# Substitutions in an antibody Fv modelled against a YolD-like protein

Target, a YolD-like family protein from Paenibacillaceae (possibly one domain of it): MGQPIYTTLKPVFDAGVLYPGRAVRLGGYSEEGEKLEGIYLIRGCKYEHLVLIDHYGTTITVHIDDVLRHDPYARTIITPLEG

Starting antibody Fv, heavy and light variable domains: VH: QVQLPESGPRLVKPSETLSLTCSVSGESVSSSNYKWTWIRQHPGKGLEWIGNIDSRGYTLYSPSLKTRLTISIDTSKNQFYLRLNSATAADTAVYYCARGRKYRSGNSYIHLAMDVWGQGTTVTVSS VL: DIVMTQSPLSLPVTPGEPASISCRSSQSLDILDLPSRLDWYLQKPGQSPQLLIYLVSNRFSGVPDRFSGSGSGTYFTLKISRVEAEDVGVYYCMQSFQRSYTFGQGTKVEIK

Predicted starting complex, target first:
Amino acid sequence: MGQPIYTTLKPVFDAGVLYPGRAVRLGGYSEEGEKLEGIYLIRGCKYEHLVLIDHYGTTITVHIDDVLRHDPYARTIITPLEG
Amino acid sequence: QVQLPESGPRLVKPSETLSLTCSVSGESVSSSNYKWTWIRQHPGKGLEWIGNIDSRGYTLYSPSLKTRLTISIDTSKNQFYLRLNSATAADTAVYYCARGRKYRSGNSYIHLAMDVWGQGTTVTVSS
Amino acid sequence: DIVMTQSPLSLPVTPGEPASISCRSSQSLDILDLPSRLDWYLQKPGQSPQLLIYLVSNRFSGVPDRFSGSGSGTYFTLKISRVEAEDVGVYYCMQSFQRSYTFGQGTKVEIK
């Protein structure tokens, strides 16, 4: 008996790479369209959301779709740093 | 007073493109505080989120509609648009445009909730 | 997709009674200590939906304080402390945490 199923792959953040306390360099733009520069610490990620903190203690959220945009001037760039 | 009237053909033939316009008044679509949203409500059923667009033209789509769906924005006309290709009877619904307002919680956690809605326009997909 | 399940689907009330509507998500909406992206909307008869509560418990501007929201994880509640005649309509919860963003099926509140 075959099952009437289908599978869709949804992109998500890799928590094994983007683990809490890891430093990353952000570039590009935030979900809100503000330019991102500098070093952030990862607080965690789940599904489409990456949560980070800047050096002032401000929480910032990055959406996976902003990382996946084709336009390099519009997308968010995440460069994990060696800790 | 912010208003979001929807407009477009009320009858669409199967396989044709469903096209709607949301005309925004009392607010600029170019504001970075908002995302402009399409939602639909099928006959006798609840609400379904379709997608949104911001002032930069960046879109977020429902995965089930993504292959047929285009949302676009024209800041000079203060309008945003819905285009849904290859329409079927399953696309028959009341279509709403809505303003997604950014709300902050704590130190910058940003959430979108739809604080202004259009009156809705009924689109029937039928031969 | 995250399925949002509301209970009850139909809620007949007498004016002045309390009302409680639950909304359950098929997956946790929690991430760290951030508020869940869970909102409540009301669609009055013949009208478009209107925002009642955002981020679980924050009343939208102009919403009376008889409306309150609470919850976390997979279970959320909208309460009306004393229902008034203008509160009739269909109440929807919505999650915007994971795409596709999804609504509950709605709870119809009506005067019995």
């Amino acid at each position: 008996m075959g099952q009437p199923i289908y599978t869709t792959l949804k992109p998500v953040f890799d928590a094994g790479v983007l683990y809490p306390g890891r430093a990353v360099r952000l570039g590009g733009y935030s979900e809100e369209g503000e330019k991102l520069e500098g070093i952030y610490l990862i607080r965690g990620c789940k599904y489409e959301h990456l949560v980070l903190i800047d050096h002032y203690g401000t929480t910032i959220t990055v959406h996976i779709d902003d990382v996946l945009r084709h336009d390099p001037y519009a997308r968010t760039i995440i460069t994990p740093l060696e800790g | 007073q912010v208003q979001l009237p929807e407009s477009g053909p009320r009858l669409v033939k199967p396989s044709e493109t469903l096209s709607l316009t949301c005309s925004v008044s009392g607010e600029s679509v170019s504001s970075s505080n908002y995302k402009w949203t399409w939602i639909r409500q099928h006959p006798g059923k609840g609400l379904e989120w379709i997608g949104n667009i911001d002032s930069r033209g960046y879109t977020l789509y429902s995965p089930s509609l993504k292959t047929r769906l285009t949302i676009s924005i024209d800041t000079s006309k203060n309008q945003f648009y819905l285009r849904l290709n290859s329409a079927t009877a399953a696309d028959t619904a009341v279509y709403y445009c809505a303003r997604g307002r950014k709300y902050r919680s704590g130190n910058s956690y940003i959430h979108l909730a739809m604080d202004v809605w259009g009156q809705g326009t009924t689109v029937t997909v039928s031969s | 997709d995250i399925v949002m399940t509301q209970s009850p689907l139909s809620l007949p009330v007498t004016p002045g009674e309390p009302a409680s509507i639950s909304c359950r998500s098929s997956q946790s909406l929690d991430i760290l200590d951030l508020p869940s992206r869970l909102d409540w909307y009301l669609q009055k008869p013949g009208q478009s939906p209107q925002l009642l509560i955002y981020l679980v418990s924050n009343r939208f501007s102009g919403v009376p304080d008889r409306f309150s929201g609470s919850g976390s994880g997979t279970y959320f509640t909208l309460k009306i402390s004393r229902v008034e005649a203008e509160d009739v309509g269909v109440y929807y919860c919505m999650q915007s945490f994971q795409r596709s963003y999804t609504f509950g099926q709605g709870t119809k509140v009506e005067i019995k």

The site combined strand residues of the target, including R43, K46, H49 and V51, with an acidic loop containing E31 and E32 and a region around D65, R69 and A74. In the starting model, light CDR1 lay against the strands, while light CDR3 reached H49, H63 and D65. Heavy CDR2 and CDR3 both met the acidic loop, and also extended to R69 and G57, respectively. Residues are numbered sequentially along each chain, not by an antibody scheme.

All structures and binding effects described here were computed, not measured, and however reasonable they look, they remain predictions. Each mutant was made from and compared with the baseline, the best design up to that point.

## The CDR3 loops and their neighbors

Light R99→S, in CDR3, was computed to be unfavorable. The arginine had packed against target H63 and formed a salt bridge with D65. Serine made neither contact and instead hydrogen-bonded to target E48, once through its backbone. These bonds apparently did not replace what a long, positively charged side chain offered beside an acidic patch. The starting design remained the baseline.

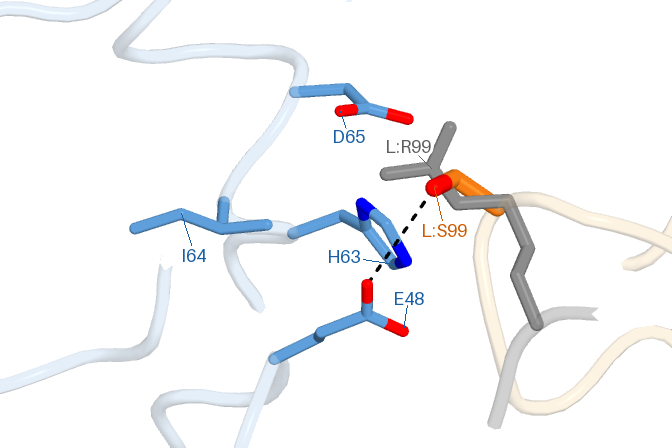
Light R99→S near target E48, H63, I64 and D65, with the old side chain in gray, the new one in orange and target residues in blue. Only one of the repeated predictions is pictured each time, with dashes for its possible hydrogen bonds; the description keeps to bonds found in a majority of the models.

Heavy S108→N, in CDR3, was favored by the calculation. Serine had only grazed target T58 and T59, whereas asparagine packed against I60. The somewhat larger side chain probably let this part of the loop sit more fully against the target strand while remaining polar. The mutant became the baseline.

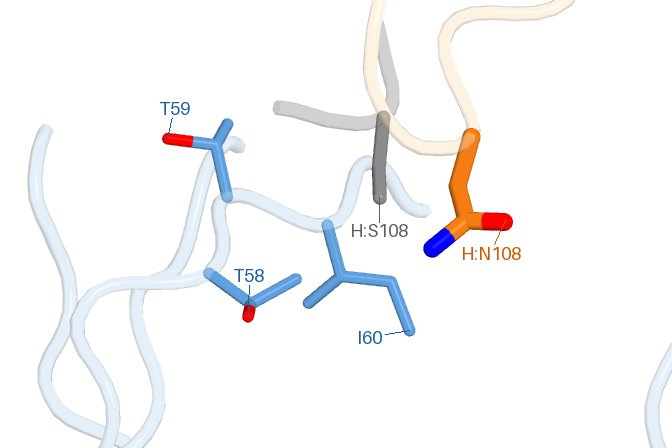
Heavy S108→N with target T58, T59 and I60.

The combination of heavy D54→E in CDR2 and light L34→A in CDR1 was strongly disfavored by the calculation. Heavy D54 had made no consistent contact with the target, and light L34 had packed on target V51. The mutant could not be placed on the target with confidence, so its contacts could not be read. Shortening leucine to alanine may have removed useful hydrophobic packing, but the longer acid could also have disturbed heavy CDR2. Neither substitution was retained.

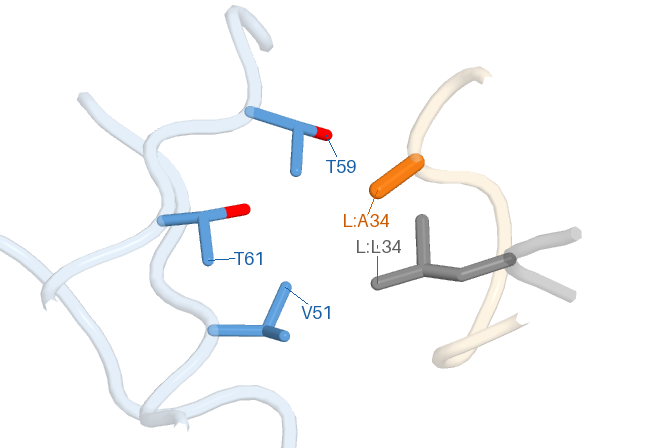
Light L34→A with target V51, T59 and T61.

Light F97→I, in CDR3, was computed to be roughly neutral. Phenylalanine had packed on target K46, Y47 and H49, and its backbone had hydrogen-bonded to H49. Isoleucine kept only a glancing contact with H49, and light I31 also lost its packing on target C45 and K46. The contacts did not explain why these losses cost so little, though the result suggested that the aromatic ring was dispensable. The baseline was unchanged.

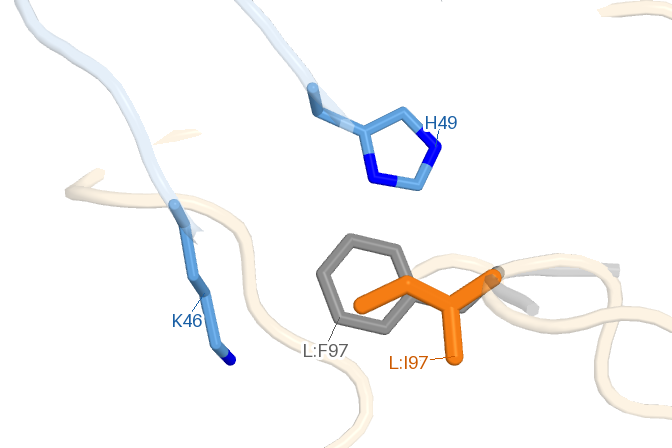
Light F97→I with target K46 and H49, the old binder laid onto the new pose.

Heavy Y109→E together with light Y101→F, one in each CDR3, was computed to be unfavorable. Heavy position 109 packed on target T61 both before and after, and light position 101 had no stable target contact in either form. The visible loss lay elsewhere, as light I31 ceased to pack on target C45, K46 and V51. Replacing a broad ring with a negative charge may have been a poor match for this partly acidic site, or removing the light-chain hydroxyl may have altered the support of the loops. The two effects could not be separated, and the pair was dropped.

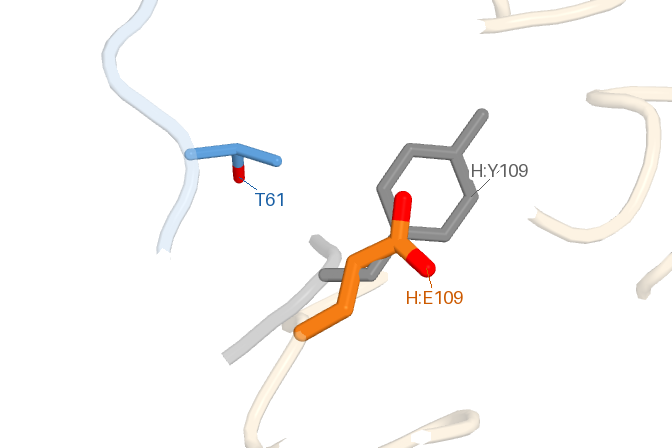
Heavy Y109→E with target T61.

Pairing heavy K35→Q in CDR1 with light F97→L in CDR3 gave a mutant that the calculation favored. The lysine had made marginal contact with target E31, and glutamine made no lasting contact. Leucine gave up the ring's packing on target K46 and Y47 but, unlike isoleucine, preserved both the packing and the backbone hydrogen bond at H49. Its branch point lies one carbon farther from the backbone, which may have suited that position.

Elsewhere, heavy K102 gained a hydrogen bond to the backbone of target E32, and light R99 gained a salt bridge with E31, while light I31 lost contact with C45 and K46. Closer engagement of the acidic loop plausibly accounted for the predicted gain, although neither substitution could be credited alone. Both entered the baseline.

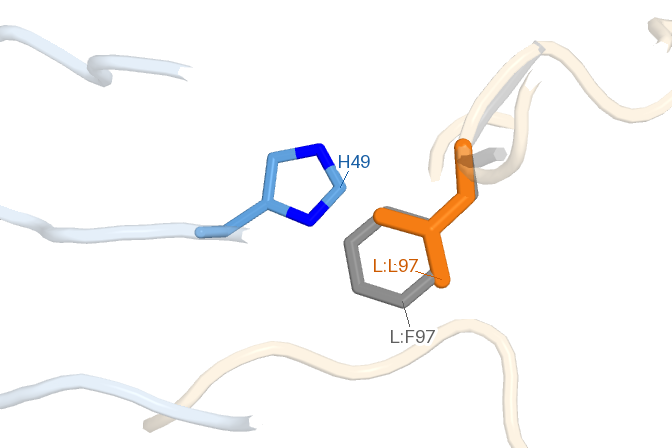
Light F97→L with target H49, the old binder laid onto the new pose.

## Heavy CDR2 and the charged residues of light CDR1

Heavy L60→F in CDR2, combined with light D33→P in CDR1, was computed to be highly unfavorable. Heavy position 60 only brushed target R69 with either side chain. Light D33, however, had formed a salt bridge with target R43, which proline reduced to simple packing. The adjacent light L32 lost its packing on target R43 and G44, and heavy N108 lost a backbone-to-backbone hydrogen bond with target T59. Proline both removes the charge and restricts the backbone, making it the likelier cause, although it was not tested alone. The baseline was kept.

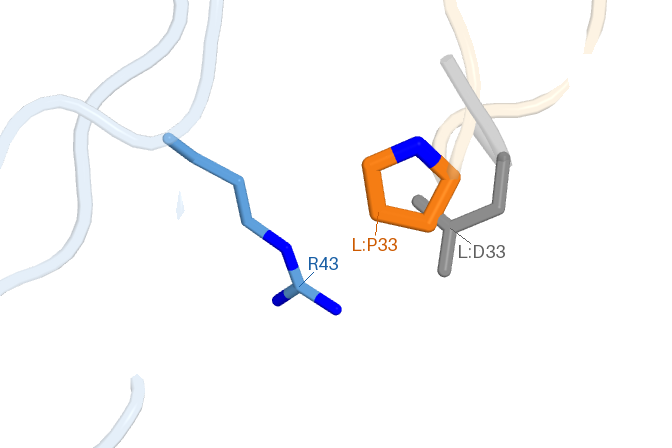
Light D33→P with target R43.

Heavy Y58→W, in CDR2, left the computed outcome essentially unchanged. Tyrosine had hydrogen-bonded to target D66 and packed on D66, R69 and A74. Tryptophan kept a hydrogen bond to D66 and the packing on R69 and A74, but no longer packed on D66. In addition, light R99 came close to the like charge of target R69, and light I31 lost contact with V51. The larger ring seemed to be accommodated without net benefit, and it was not adopted.

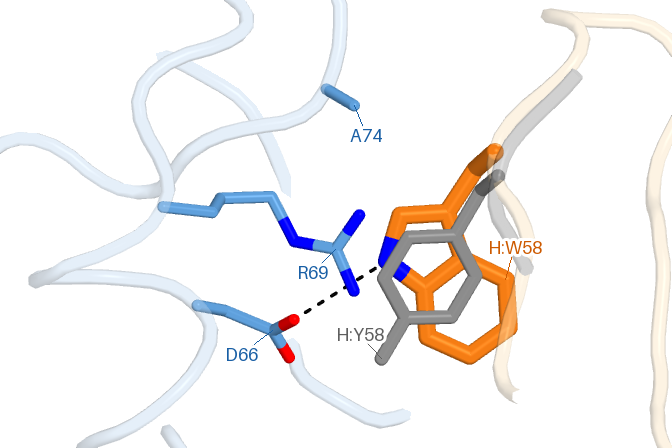
Heavy Y58→W with target D66, R69 and A74.

The calculation neither favored nor disfavored light R37→K, in CDR1. Arginine had formed salt bridges with target E31 and E32 and a hydrogen bond to T61, of which lysine kept only the bridge to E32. Heavy R56 gained a hydrogen bond to the backbone of target S30 and packing on A74, and heavy Y58 gained packing on E31. Against this, heavy N108 lost its backbone bond with target T59, and light L32 lost contact with G44. The conserved positive charge and the new contacts may have offset the losses. Arginine stayed in the baseline.

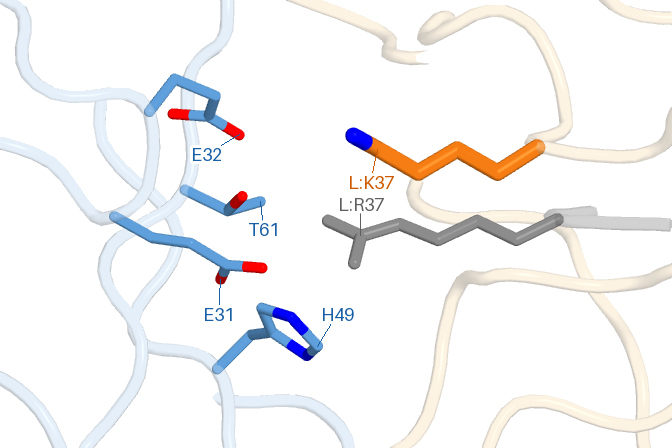
Light R37→K with target E31, E32, H49 and T61.

Light L34→I with light R37→E, both in CDR1, was heavily disfavored by the calculation. In the baseline, L34 packed on target V51 and T59, and R37 engaged E31, E32 and T61. The mutant yielded no reliable binding geometry. Charge reversal was the most plausible explanation, since glutamate would face two acidic residues, whereas the charge-preserving lysine had been tolerated. A contribution from isoleucine could not be excluded, particularly as the earlier pair that altered light L34 had also fared very poorly. Neither substitution was carried forward.

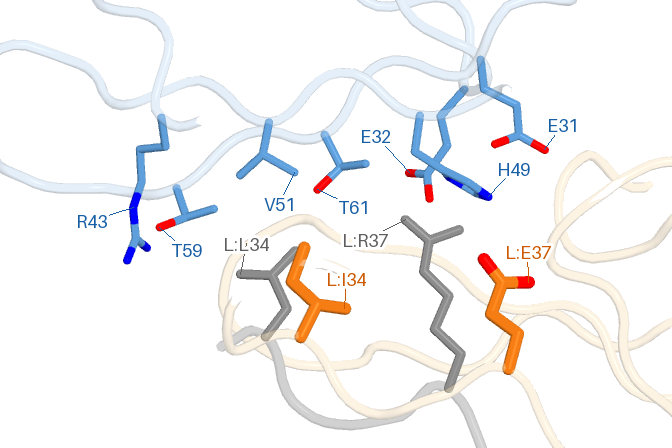
Light L34→I and R37→E with target E31, E32, R43, H49, V51, T59 and T61.

For heavy Y58→F, the computed effect was negligible. Removing the hydroxyl eliminated the hydrogen bond to target D66, but the ring still packed on D66, R69 and A74. Taken with the tryptophan result, this suggested that aromatic packing mattered more here than the hydrogen bond, although no nonaromatic residue was tried. Tyrosine was retained.

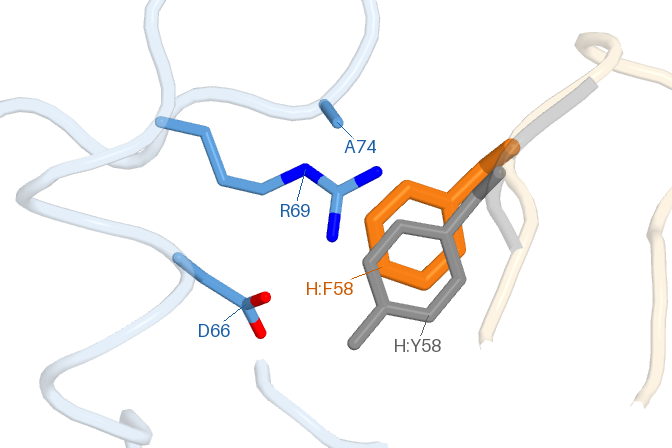
Heavy Y58→F with target D66, R69 and A74.

Heavy T59→I, the next position in CDR2, was likewise computed to be about neutral. The threonine's backbone had hydrogen-bonded to target R69. With isoleucine, only a faint contact remained, and light R99 lay close to the positive charge of R69. Neither change carried an evident penalty, so this bond probably contributed little. The baseline did not change.

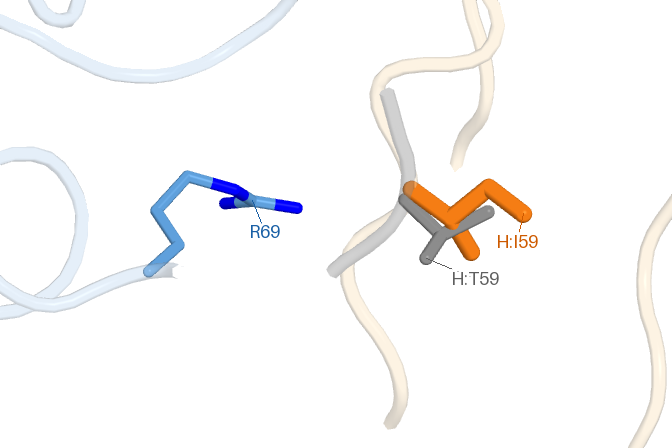
Heavy T59→I with target R69.

## Contacts along the target strands

Light I31→L, in CDR1, was computed to be favorable. Both residues packed on target H49 and V51, so the contacts alone did not explain the gain. The two side chains have the same size and similar hydrophobicity, and the different branching of leucine may simply have fitted the strand surface better or eased the loop's conformation. This mutant became the baseline.

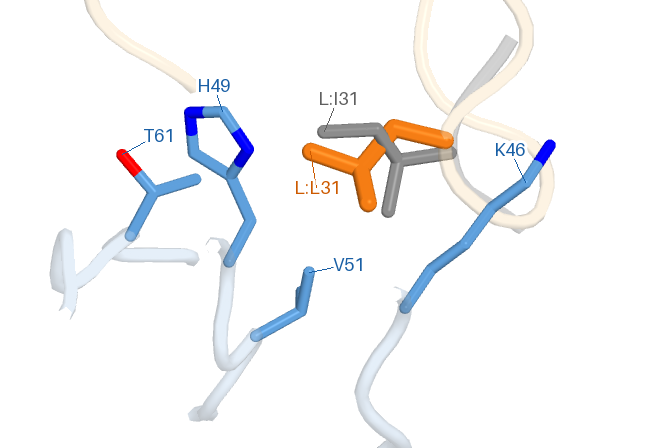
Light I31→L with target K46, H49, V51 and T61.

Heavy N107→H, in CDR3, made no appreciable difference in the calculation. Asparagine had made two hydrogen bonds to target T59 through its own backbone, one of them to the target's backbone. Histidine lost that backbone pairing but kept the other bond. Because the contact ran through the main chain, the identity of the side chain may have mattered little. Asparagine was kept.

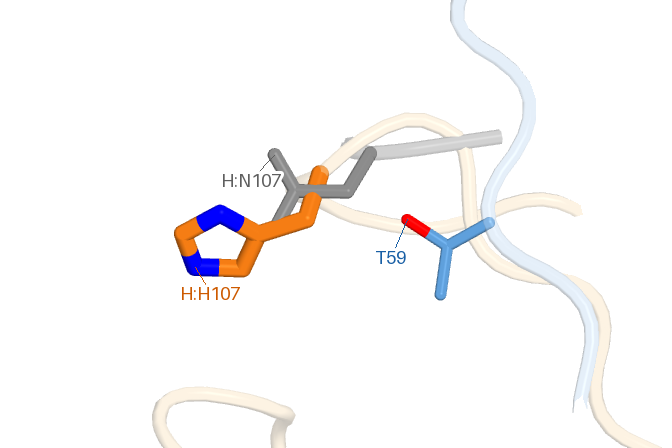
Heavy N107→H with target T59.

The calculation disfavored light L32→I, in CDR1. Leucine had packed on target R43, G44 and V51, whereas isoleucine touched G44 and C45. Light D33 gained packing on R43, but light L31 lost V51, and heavy K102 lost its hydrogen bond to the backbone of target E32. Branching next to the backbone probably shifted the loop, drawing two hydrophobic side chains away from V51. Leucine remained in the baseline.

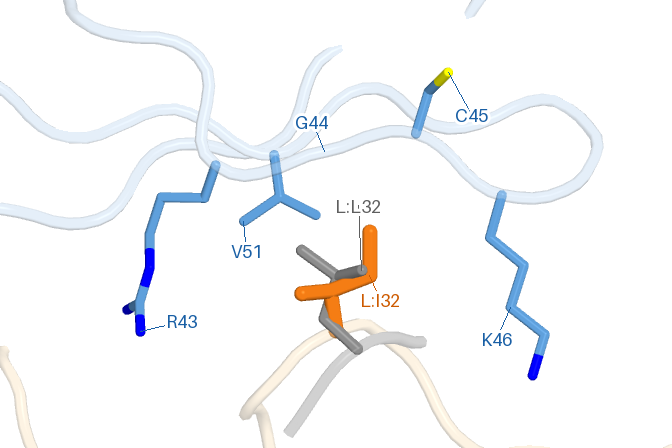
Light L32→I with target R43, G44, C45, K46 and V51.

## The interface as a whole

The best design carried heavy K35→Q and S108→N with light I31→L and F97→L. It was computed to be far more favorable than the starting design, and its interface was predicted with moderate confidence.

Final sequence: VH: QVQLPESGPRLVKPSETLSLTCSVSGESVSSSNYQWTWIRQHPGKGLEWIGNIDSRGYTLYSPSLKTRLTISIDTSKNQFYLRLNSATAADTAVYYCARGRKYRSGNNYIHLAMDVWGQGTTVTVSS VL: DIVMTQSPLSLPVTPGEPASISCRSSQSLDLLDLPSRLDWYLQKPGQSPQLLIYLVSNRFSGVPDRFSGSGSGTYFTLKISRVEAEDVGVYYCMQSLQRSYTFGQGTKVEIK

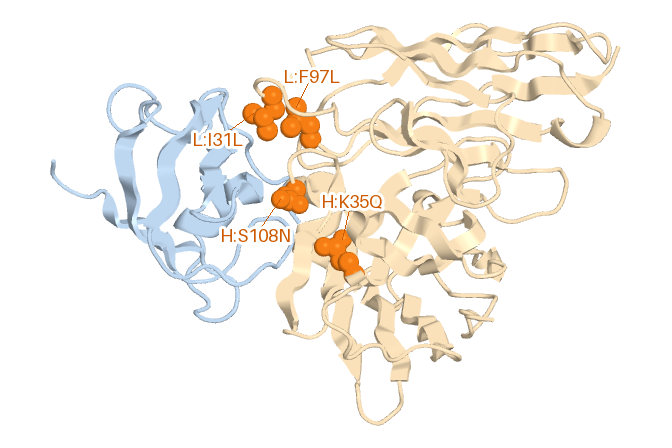
The final complex, with the target in pale blue, the binder in pale orange and the side chains that differ from the start as orange spheres.

The predictions favored hydrophobic packing on the target strands around H49 and V51, supplied by leucines at light 31, 32, 34 and 97. Leucine was preferred to isoleucine in direct comparisons at light 31 and 32, while the evidence at 34 and 97 rested on double mutants. Heavy CDR3 followed the neighboring stretch of the target, with the backbone of N107 bonded to T59, N108 against T58 in the final model, and Y109 on T59 and T61. Asparagine was favored over serine at heavy 108.

Around this packing, the predictions favored complementary charges. Light 37 suited arginine or lysine facing target E31 and E32, and heavy K102 bridged to E34. Light R99, which ended up paired with target E31 and D66, was preferred to serine, and light D33 matched the basic R43. Heavy 58 accepted any of the three aromatic residues tested against target R69 and A74, and the substitutions at heavy 59 and 107 were tolerated.

The clearest changes to avoid on these predictions were serine at light 99 and isoleucine at light 32. Double mutants also argued, less specifically, against an acid at light 37 or heavy 109, proline at light 33, and replacement of the leucine at light 34.